The target is the bacterial small ribosomal subunit protein bS6.

Target sequence: MKQNLYETIIIIDPQLDQEKIEELVNKIQKIITDSGGSIRKVDQWGKKRMAYEIKKKQYGYYIYFFYESDGSVIDAIGKDFRLNEFILRDLTVKLDMKAVRQMEKGKIVDFRKFGRMNQNRMHRANA

Starting nanobody, numbered sequentially along the chain: QVQLQESGGGLVQAGGSLRLSCKASGILIIVSFMTWYRQAPGKERELVALITGGPLDFTVDSVKGRFTISRDNVQNTVYLEMNNLKPEDTAVYYCNAYDLLTRESYWGQGTQVTVSS

Computed backbone of the complex, before any changes:
């Protein structure tokens, strides 16, 4: 089974209290591990002023997950994120080891091929 | 307005060390791919190192073991620690940010690194 490195960043409602934040973090970690993934790092980067508004908010609470998994985790996480009203935005970046080796050889990289972003919650609101 | 400001370049003897900084404003480095490039006189700009929104980083083979890319999320700043510098490392070093949310790319103005024999 091919294992990939993933980085997932979520931006959540900055008014969510710390207890609910920890519940969300624990839930996401469990989804990753239940999907056969392995957590390498979880960081709460905290409240940050965003460069542009998301859902009419100028601040978001940023949480970072670094993990290994096969591709099945993406569907599992995506399903959960779409149902969570407190997640303003989510981003998942997949790194393929072939692309990593090309970068290490000094080849200029087209970052458009490098990751997958999931921002469909805004489109769902319009559907 | 997105701005990238490189600093920390200068003149150093071979075998010496420098730390370059790239302070970003108008963009958050935690949702960006941050890259160091360099351009020596008469040559094309080349990749040096990249760091993702997390701790995952890469360096090219010619500088592996000597250069380290890192970041400080609080200061919204990316660093390039350069050790055991060689004359062939002489170049203008540029910071690039690729914003994953907007899919737009931004460049700094560059900082000169000169390594003397």
């Amino acid at each position: 089974m091919k294992q990939n490195l993933y980085e997932t960043i979520i931006i959540i409602d900055p008014q969510l209290d710390q207890e609910k934040i920890e519940e969300l973090v624990n839930k996401i970690q469990k989804i990753i591990t239940d999907s056969g993934g392995s957590i390498r790092k979880v960081d709460q980067w905290g409240k940050k002023r965003m460069a542009y508004e998301i859902k009419k908010k100028q601040y978001g609470y940023y949480i970072y997950f670094f993990y290994e998994s096969d591709g099945s985790v993406i569907d599992a996480i995506g399903k959960d994120f779409r149902l969570n009203e407190f997640i303003l935005r989510d981003l998942t970046v997949k790194l393929d080891m072939k692309a990593v080796r090309q970068m290490e050889k000094g080849k200029i990289v087209d970052f458009r091929k490098f990751g997958r972003m999931n921002q469909n919650r805004m489109h769902r609101a319009n559907a | 307005q997105v701005q990238l400001q490189e600093s920390g370049g200068g003149l150093v003897q071979a075998g010496g060390s420098l730390r370059l900084s790239c302070k970003a404003s108008g963009i958050l480095i935690i949702v960006s791919f941050m890259t160091w490039y360099r351009q020596a006189p008469g040559k094309e700009r080349e990749l040096v190192a990249l760091i993702t929104g997390g701790p995952l980083d890469f360096t090219v083979d010619s500088v592996k073991g000597r250069f380290t890319i890192s970041r400080d999320n609080v200061q919204n700043t990316v660093y390039l620690e350069m050790n055991n510098l060689k004359p062939e490392d002489t170049a203008v070093y540029y910071c690039n940010a690729y914003d994953l949310l907007t899919r737009e790319s931004y460049w700094g103005q560059g900082t000169q690194v000169t390594v003397s024999s």

All structures and outcomes here come from a prediction model, not from measurement, and real binding may differ.

What does the swap L56K, in the binder's CDR2, do to the starting design?

Prediction: It is expected to hurt. The leucine rests against the target's L5, F66 and L95, whereas with lysine the model cannot place the binder reliably. A charge is probably hard to accommodate among these nonpolar side chains. The starting design remains the current lead.

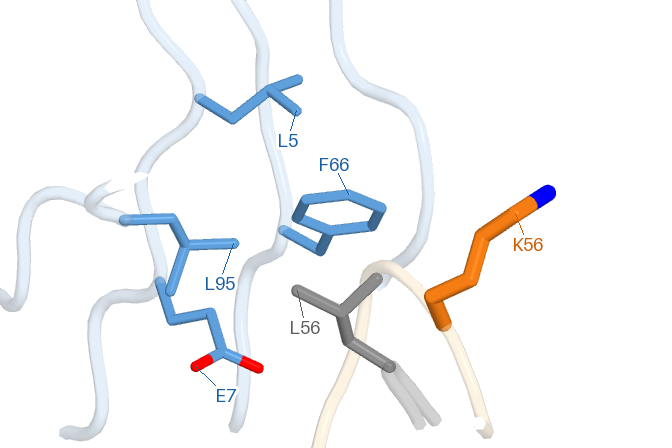
L56K near target L5, E7, F66 and L95, with the old side chain gray, the new one orange and target residues blue. Throughout, dashed lines are the polar contacts of just the one model drawn; the description keeps to bonds found in a majority of the models.

How does T52N, also in CDR2, fare?

Prediction: This variant is a much better predicted binder and becomes the current lead. Threonine and asparagine both hydrogen-bond to the target's E7, though only threonine also packs against it. Elsewhere, binder T35, L50 and P55 gain contact with target F111, M103 and L95, respectively, while some contacts with target Y62, Y64 and V93 disappear. The amide may hold E7 in a geometry that lets the surrounding residues settle better.

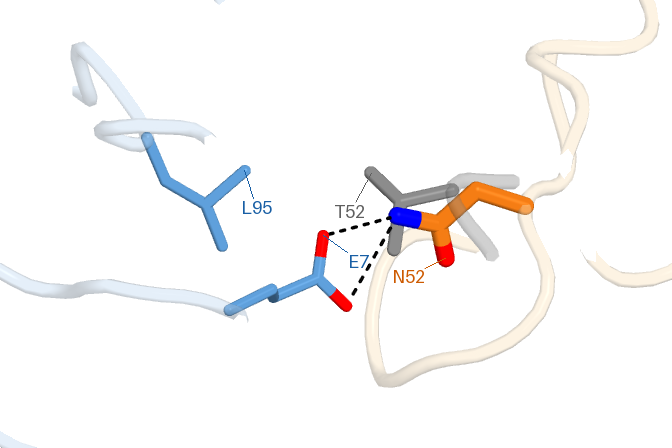
T52N beside target E7 and L95.

What if F33W/G53F/F58K, spanning CDR1 and CDR2, is added?

Prediction: The combination is expected to be strongly deleterious. Binder F53 reaches target residues including E7, I9 and Y64, where glycine only grazed W45, and K58 forms a salt bridge with target E104. However, W33 lacks the phenylalanine's contact with target F111, and binder L101 loses its hold on target I11 and R89. The added bulk may displace the binder, though no single swap can be blamed.

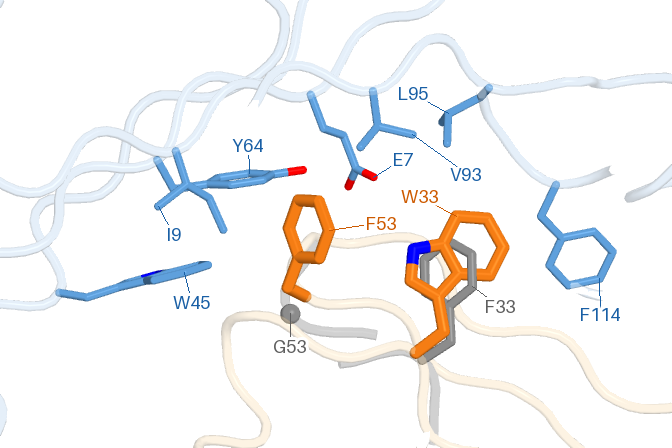
G53F and F33W among target E7, I9, W45, Y64 and F114.

Do the conservative swaps L56M/R103K, in CDR2 and CDR3, make a difference?

Prediction: They give a much poorer predicted binder. In the current lead, L56 touches the target's V100; methionine lies against target L95 and F114 instead. Binder R103 hydrogen-bonds to the backbone of target G115, whereas lysine only brushes target M117. Keeping a residue's chemical class does not guarantee keeping its contacts.

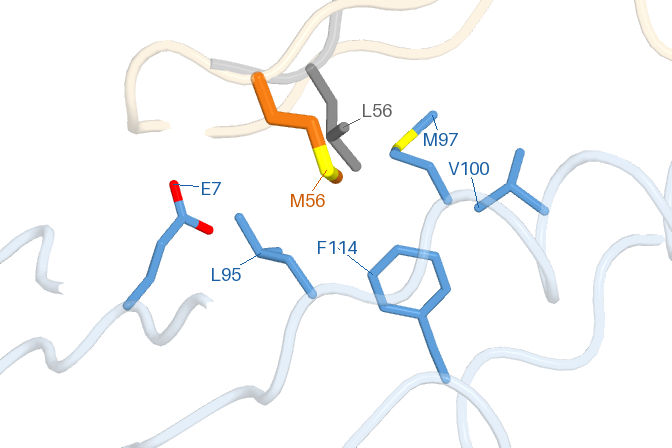
L56M with target L95, V100 and F114.

What follows from G54Q/L100I, again in CDR2 and CDR3?

Prediction: The pair is expected to hurt badly. Binder Q54 gains a hydrogen bond to target K41, but I100 keeps only target L91 of the leucine's partners, losing V93. Next door, binder L101 lets go of target I11 and its backbone hydrogen bond to R89. Either the loss of a flexible glycine or branching close to the CDR3 backbone could be responsible.

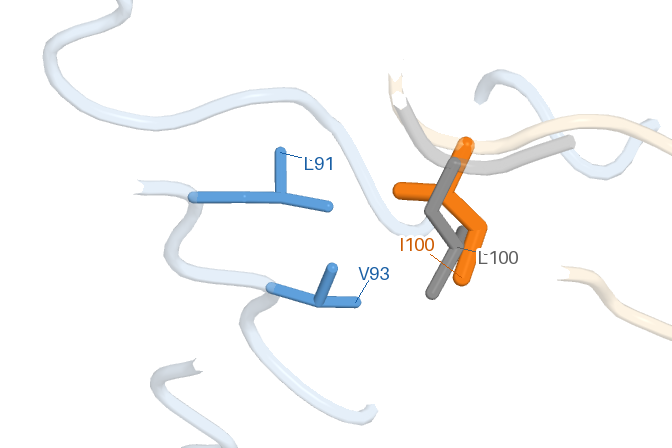
L100I next to target L91 and V93.

How does the binder respond to G26L/T35F/L100V, in CDR1 and CDR3?

Prediction: The effect is computed to be strongly deleterious. Binder L26 reaches target R49 and A51, and F35 touches target F111 as threonine did, but the whole pose shifts. V100 of the binder meets target M117 in place of L91 and V93, while binder I30, V31 and F33 part from target W45, Y62 and F111, respectively. The new contacts apparently cannot replace this hydrophobic packing.

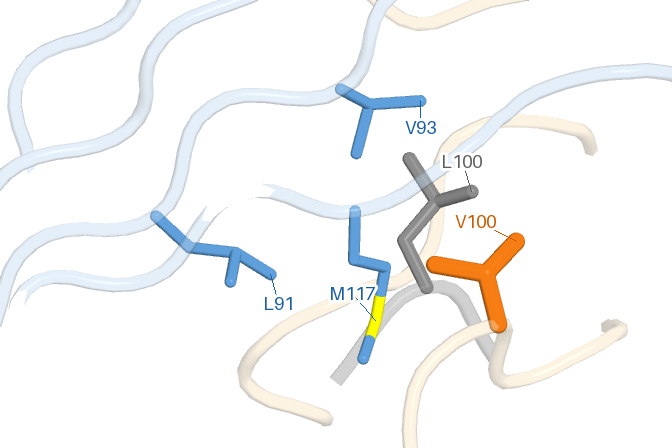
L100V with target L91, V93 and M117.

What about G53T/R103A, in CDR2 and CDR3?

Prediction: This variant is a far poorer predicted binder. Binder T53 hydrogen-bonds to target E7 and touches I9, but alanine cannot make the arginine's hydrogen bond to the target's G115 backbone. Binder T35, P55 and L56 also lose contacts. Positions 53 and 103 both appear in earlier unfavorable variants, always with other swaps, so their separate costs are unknown.

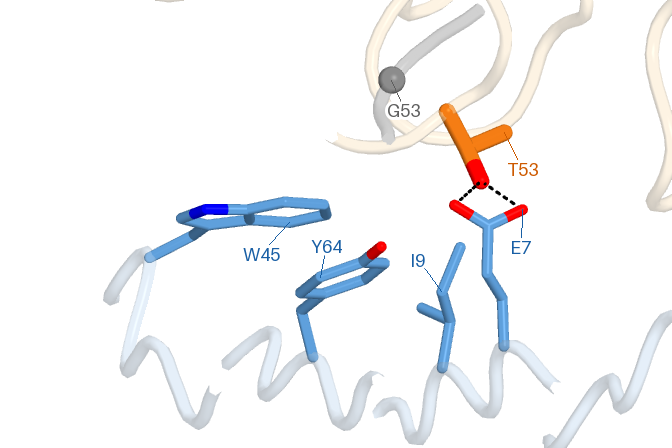
G53T near target E7, I9, W45 and Y64.

Where does F33Y/D99E/L101W, in CDR1 and CDR3, leave the design?

Prediction: It is expected to be beneficial, and all three swaps enter the current lead. Binder Y33 keeps the aromatic contacts with target F111 and F114 while adding a hydrogen bond to E7. W101 gives up the leucine's backbone hydrogen bond to target R89 but spreads over I9, I11, R89, D90 and L91. Neither acid at binder position 99 makes a lasting contact. The hydroxyl and the larger ring are both plausible contributors.

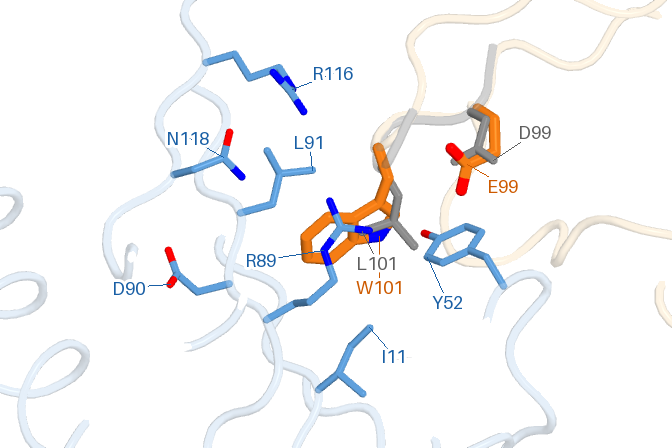
L101W and D99E with target I11, Y52, R89, D90 and L91.

What is the effect of Y98R alone, in CDR3?

Prediction: The swap is expected to be deleterious. The binder's tyrosine lies against target F111 and R112, and arginine retains only F111. An aromatic ring can lie comfortably along an arginine side chain, whereas a second positive charge may be pushed away from R112.

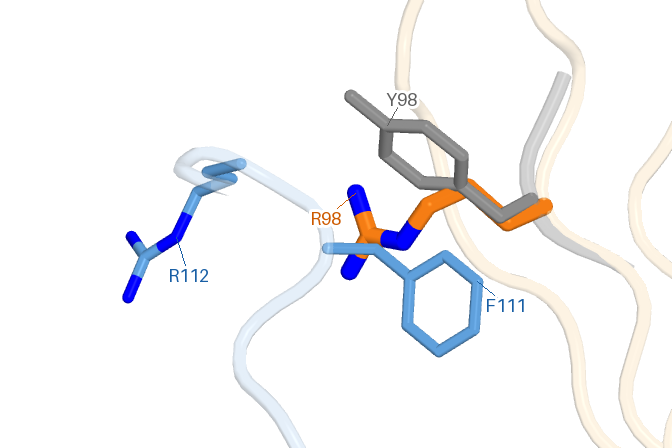
Y98R beside target F111 and R112.

And P55D/Y98W, in CDR2 and CDR3?

Prediction: Together they make a poorer predicted binder. Binder D55 keeps the proline's contact with target F66, leaves E7, and adds a salt bridge to K41 and a backbone hydrogen bond to Y64. W98 holds target F111 and R112 and reaches M117. Against these gains, binder Y37 loses target I108, and binder R71 comes near the similarly charged target K41. An acid close to E7 may also be costly, but the contacts do not settle the cause.

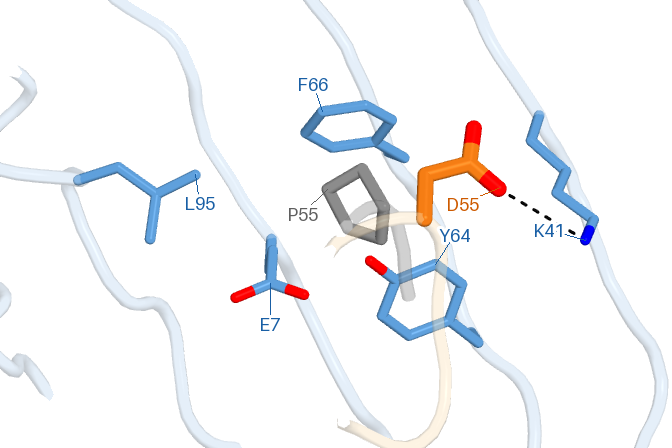
P55D among target E7, K41, Y64 and F66.

What happens with I30A/V31A/N52P, in CDR1 and CDR2?

Prediction: These swaps are expected to hurt substantially. Binder A30 still touches target W45, but A31 loses the valine's contact with target Y62 and scarcely reaches I9. Proline at binder position 52 meets target F114 and has no donor for the hydrogen bond to E7. The variant probably suffers from thinner hydrophobic packing, the missing polar anchor, or both.

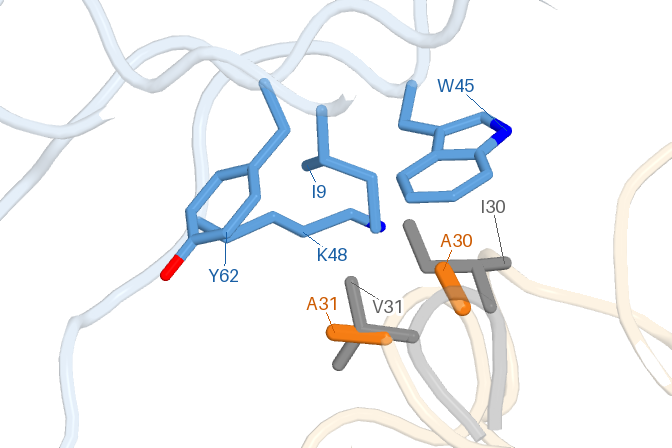
V31A and I30A facing target I9, W45, K48 and Y62.

What does one extra hydroxyl, from F58Y in CDR2, do?

Prediction: It is expected to be deleterious. Tyrosine keeps the ring's contacts with target M103 and E104 and adds a hydrogen bond to the E104 backbone. Meanwhile, binder T35, P55 and L56 lose target F111, E7 and V100, respectively, although other contacts appear. Making room for the hydroxyl may nudge the binder out of a better fit.

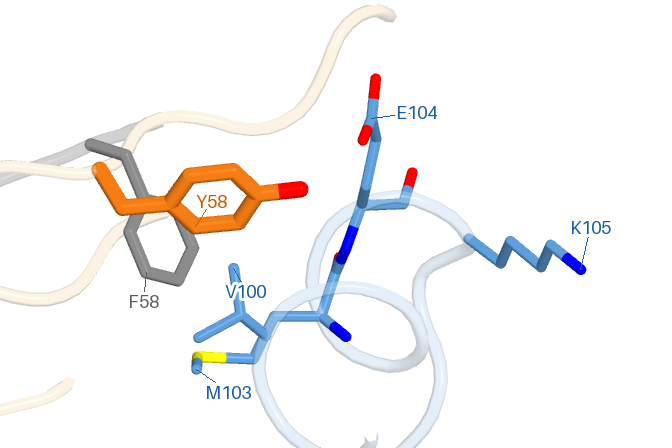
F58Y against target V100, M103, E104 and K105.

How does Y33K/W101Q, in CDR1 and CDR3, compare with the current lead?

Prediction: It is a much poorer predicted binder, and the model finds no dependable way to dock it. The swaps remove the binder ring that meets target F111 and F114 and the one covering target I9, I11 and L91. Flexible polar side chains are probably poor substitutes on these largely nonpolar surfaces.

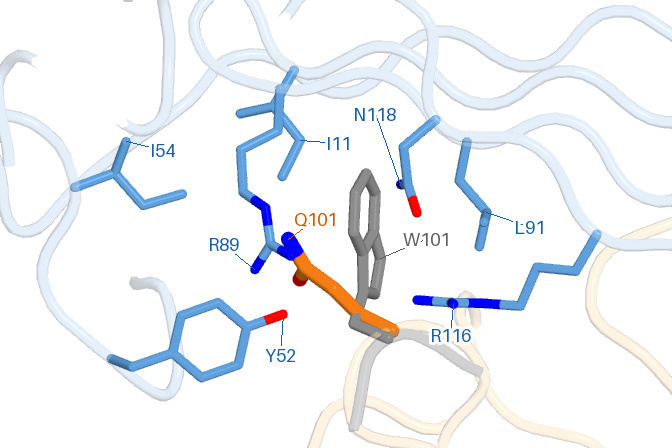
W101Q, overlaid on the current lead's pose, with target I11, R89 and L91.

What comes of P55V/W101L, in CDR2 and CDR3?

Prediction: The pair is expected to help and is carried into the current lead. Binder V55 stays against target F66, and its backbone hydrogen-bonds to target E7 and Y64; unlike proline, valine has a backbone NH to donate. The restored L101 touches target R89 and L91 and makes a backbone hydrogen bond to Q119. Binder D61 also gains a salt bridge with target R101. Credit cannot be divided, but tryptophan is evidently not required at binder position 101.

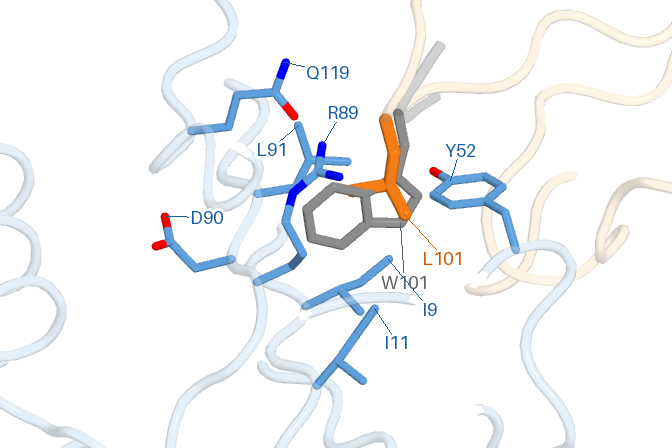
W101L with target I11, R89, L91 and Q119.

What is the result of L28I/L50F/T102W, one swap in each CDR?

Prediction: The set is computed to be deleterious. Binder I28 adds target K48 to its contact with Y62, and W102 extends from target Y52 to I54 and R89. But F50 lacks the leucine's contact with target M103, binder T35 and L56 leave target F111 and F114, and the D61 salt bridge breaks. The larger rings may gain surface at the expense of the existing fit.

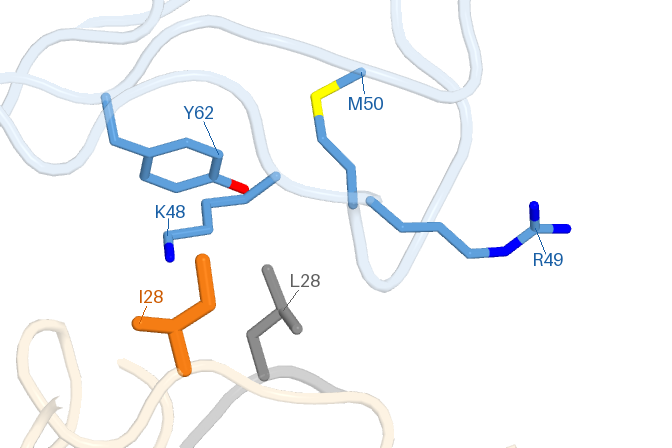
L28I near target K48, R49, M50 and Y62.

How do L50M/F58Y, both in CDR2, work together?

Prediction: They are expected to hurt. Binder M50 still touches target M103 and F111, and Y58 still meets target V100, M103 and E104. The losses lie elsewhere: binder L28 leaves target Y62, and binder D61 loses both its salt bridge to target R101 and its backbone hydrogen bond with E104. Since F58Y was unfavorable alone, methionine need not be at fault.

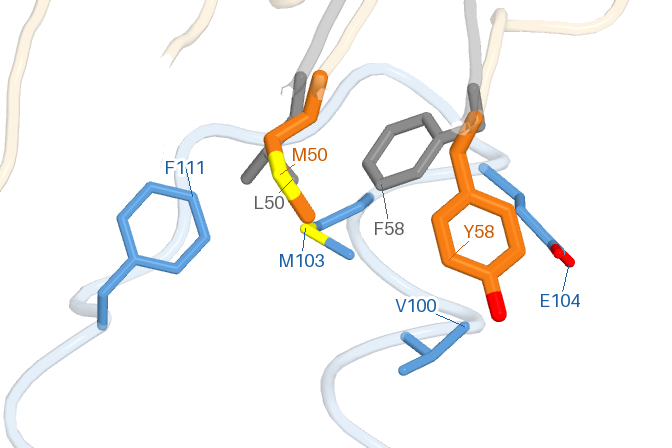
F58Y and L50M with target V100, M103, E104 and F111.

What does Y98F/E99G, in CDR3, change?

Prediction: The pair is expected to be neutral, so the current lead stays. Binder F98 meets target F111 and R112 just as tyrosine does, suggesting that the ring matters more than the hydroxyl. Binder E99 only skims target Y52, and glycine makes no lasting contact. The neighboring T102 loses target Y52 with no evident net cost.

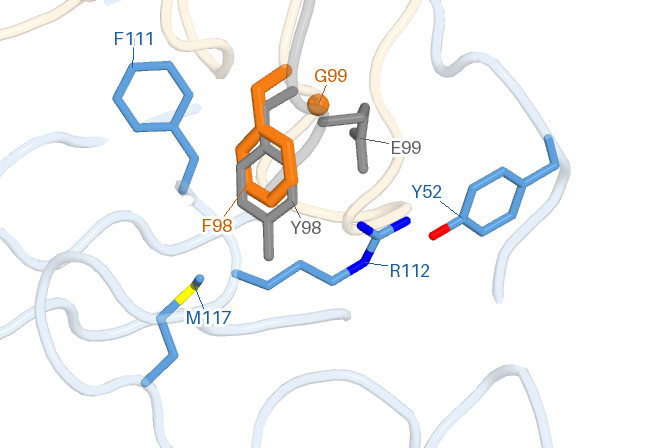
Y98F and E99G with target Y52, F111, R112 and M117.

The best design overall carries F33Y/T52N/P55V/D99E, with position 101 back to its original leucine. It is a much better predicted binder than the start, and its interface is modelled with confidence.

Final sequence: QVQLQESGGGLVQAGGSLRLSCKASGILIIVSYMTWYRQAPGKERELVALINGGVLDFTVDSVKGRFTISRDNVQNTVYLEMNNLKPEDTAVYYCNAYELLTRESYWGQGTQVTVSS

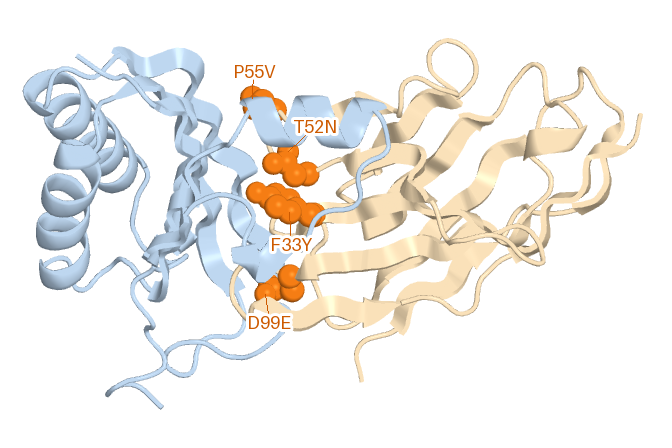
The final complex, with the target pale blue, the binder pale orange and side chains that differ from the start as orange spheres.

What, then, does bS6 want from a binder? The predictions favor a broad hydrophobic surface with well-placed hydrogen bonds to the target's E7. Asparagine at binder position 52 has the clearest support, and valine at 55 adds backbone hydrogen bonds while covering target F66. Aliphatic side chains at 28, 30 and 31 cover target I9, W45 and Y62. Aromatic rings at 33 and 98 meet target F111, with F114 and R112 alongside. Binder L50 and F58 fit against the target helix bearing M103, supported by the salt bridge from binder D61 to target R101. Position 56 suits leucine, and hydrophobic residues at 100 and 101 cover target L91, while 99 appears tolerant.

The predictions disfavor lysine at binder position 56, arginine at 98 and tyrosine at 58. With less certainty, because the swaps came in groups, they also disfavor replacing G53, G54, L100 or R103, trimming the CDR1 side chains, or making 33 and 101 lysine and glutamine. Above all, they favor a new hydrogen bond or a larger ring only when the surrounding fit survives it.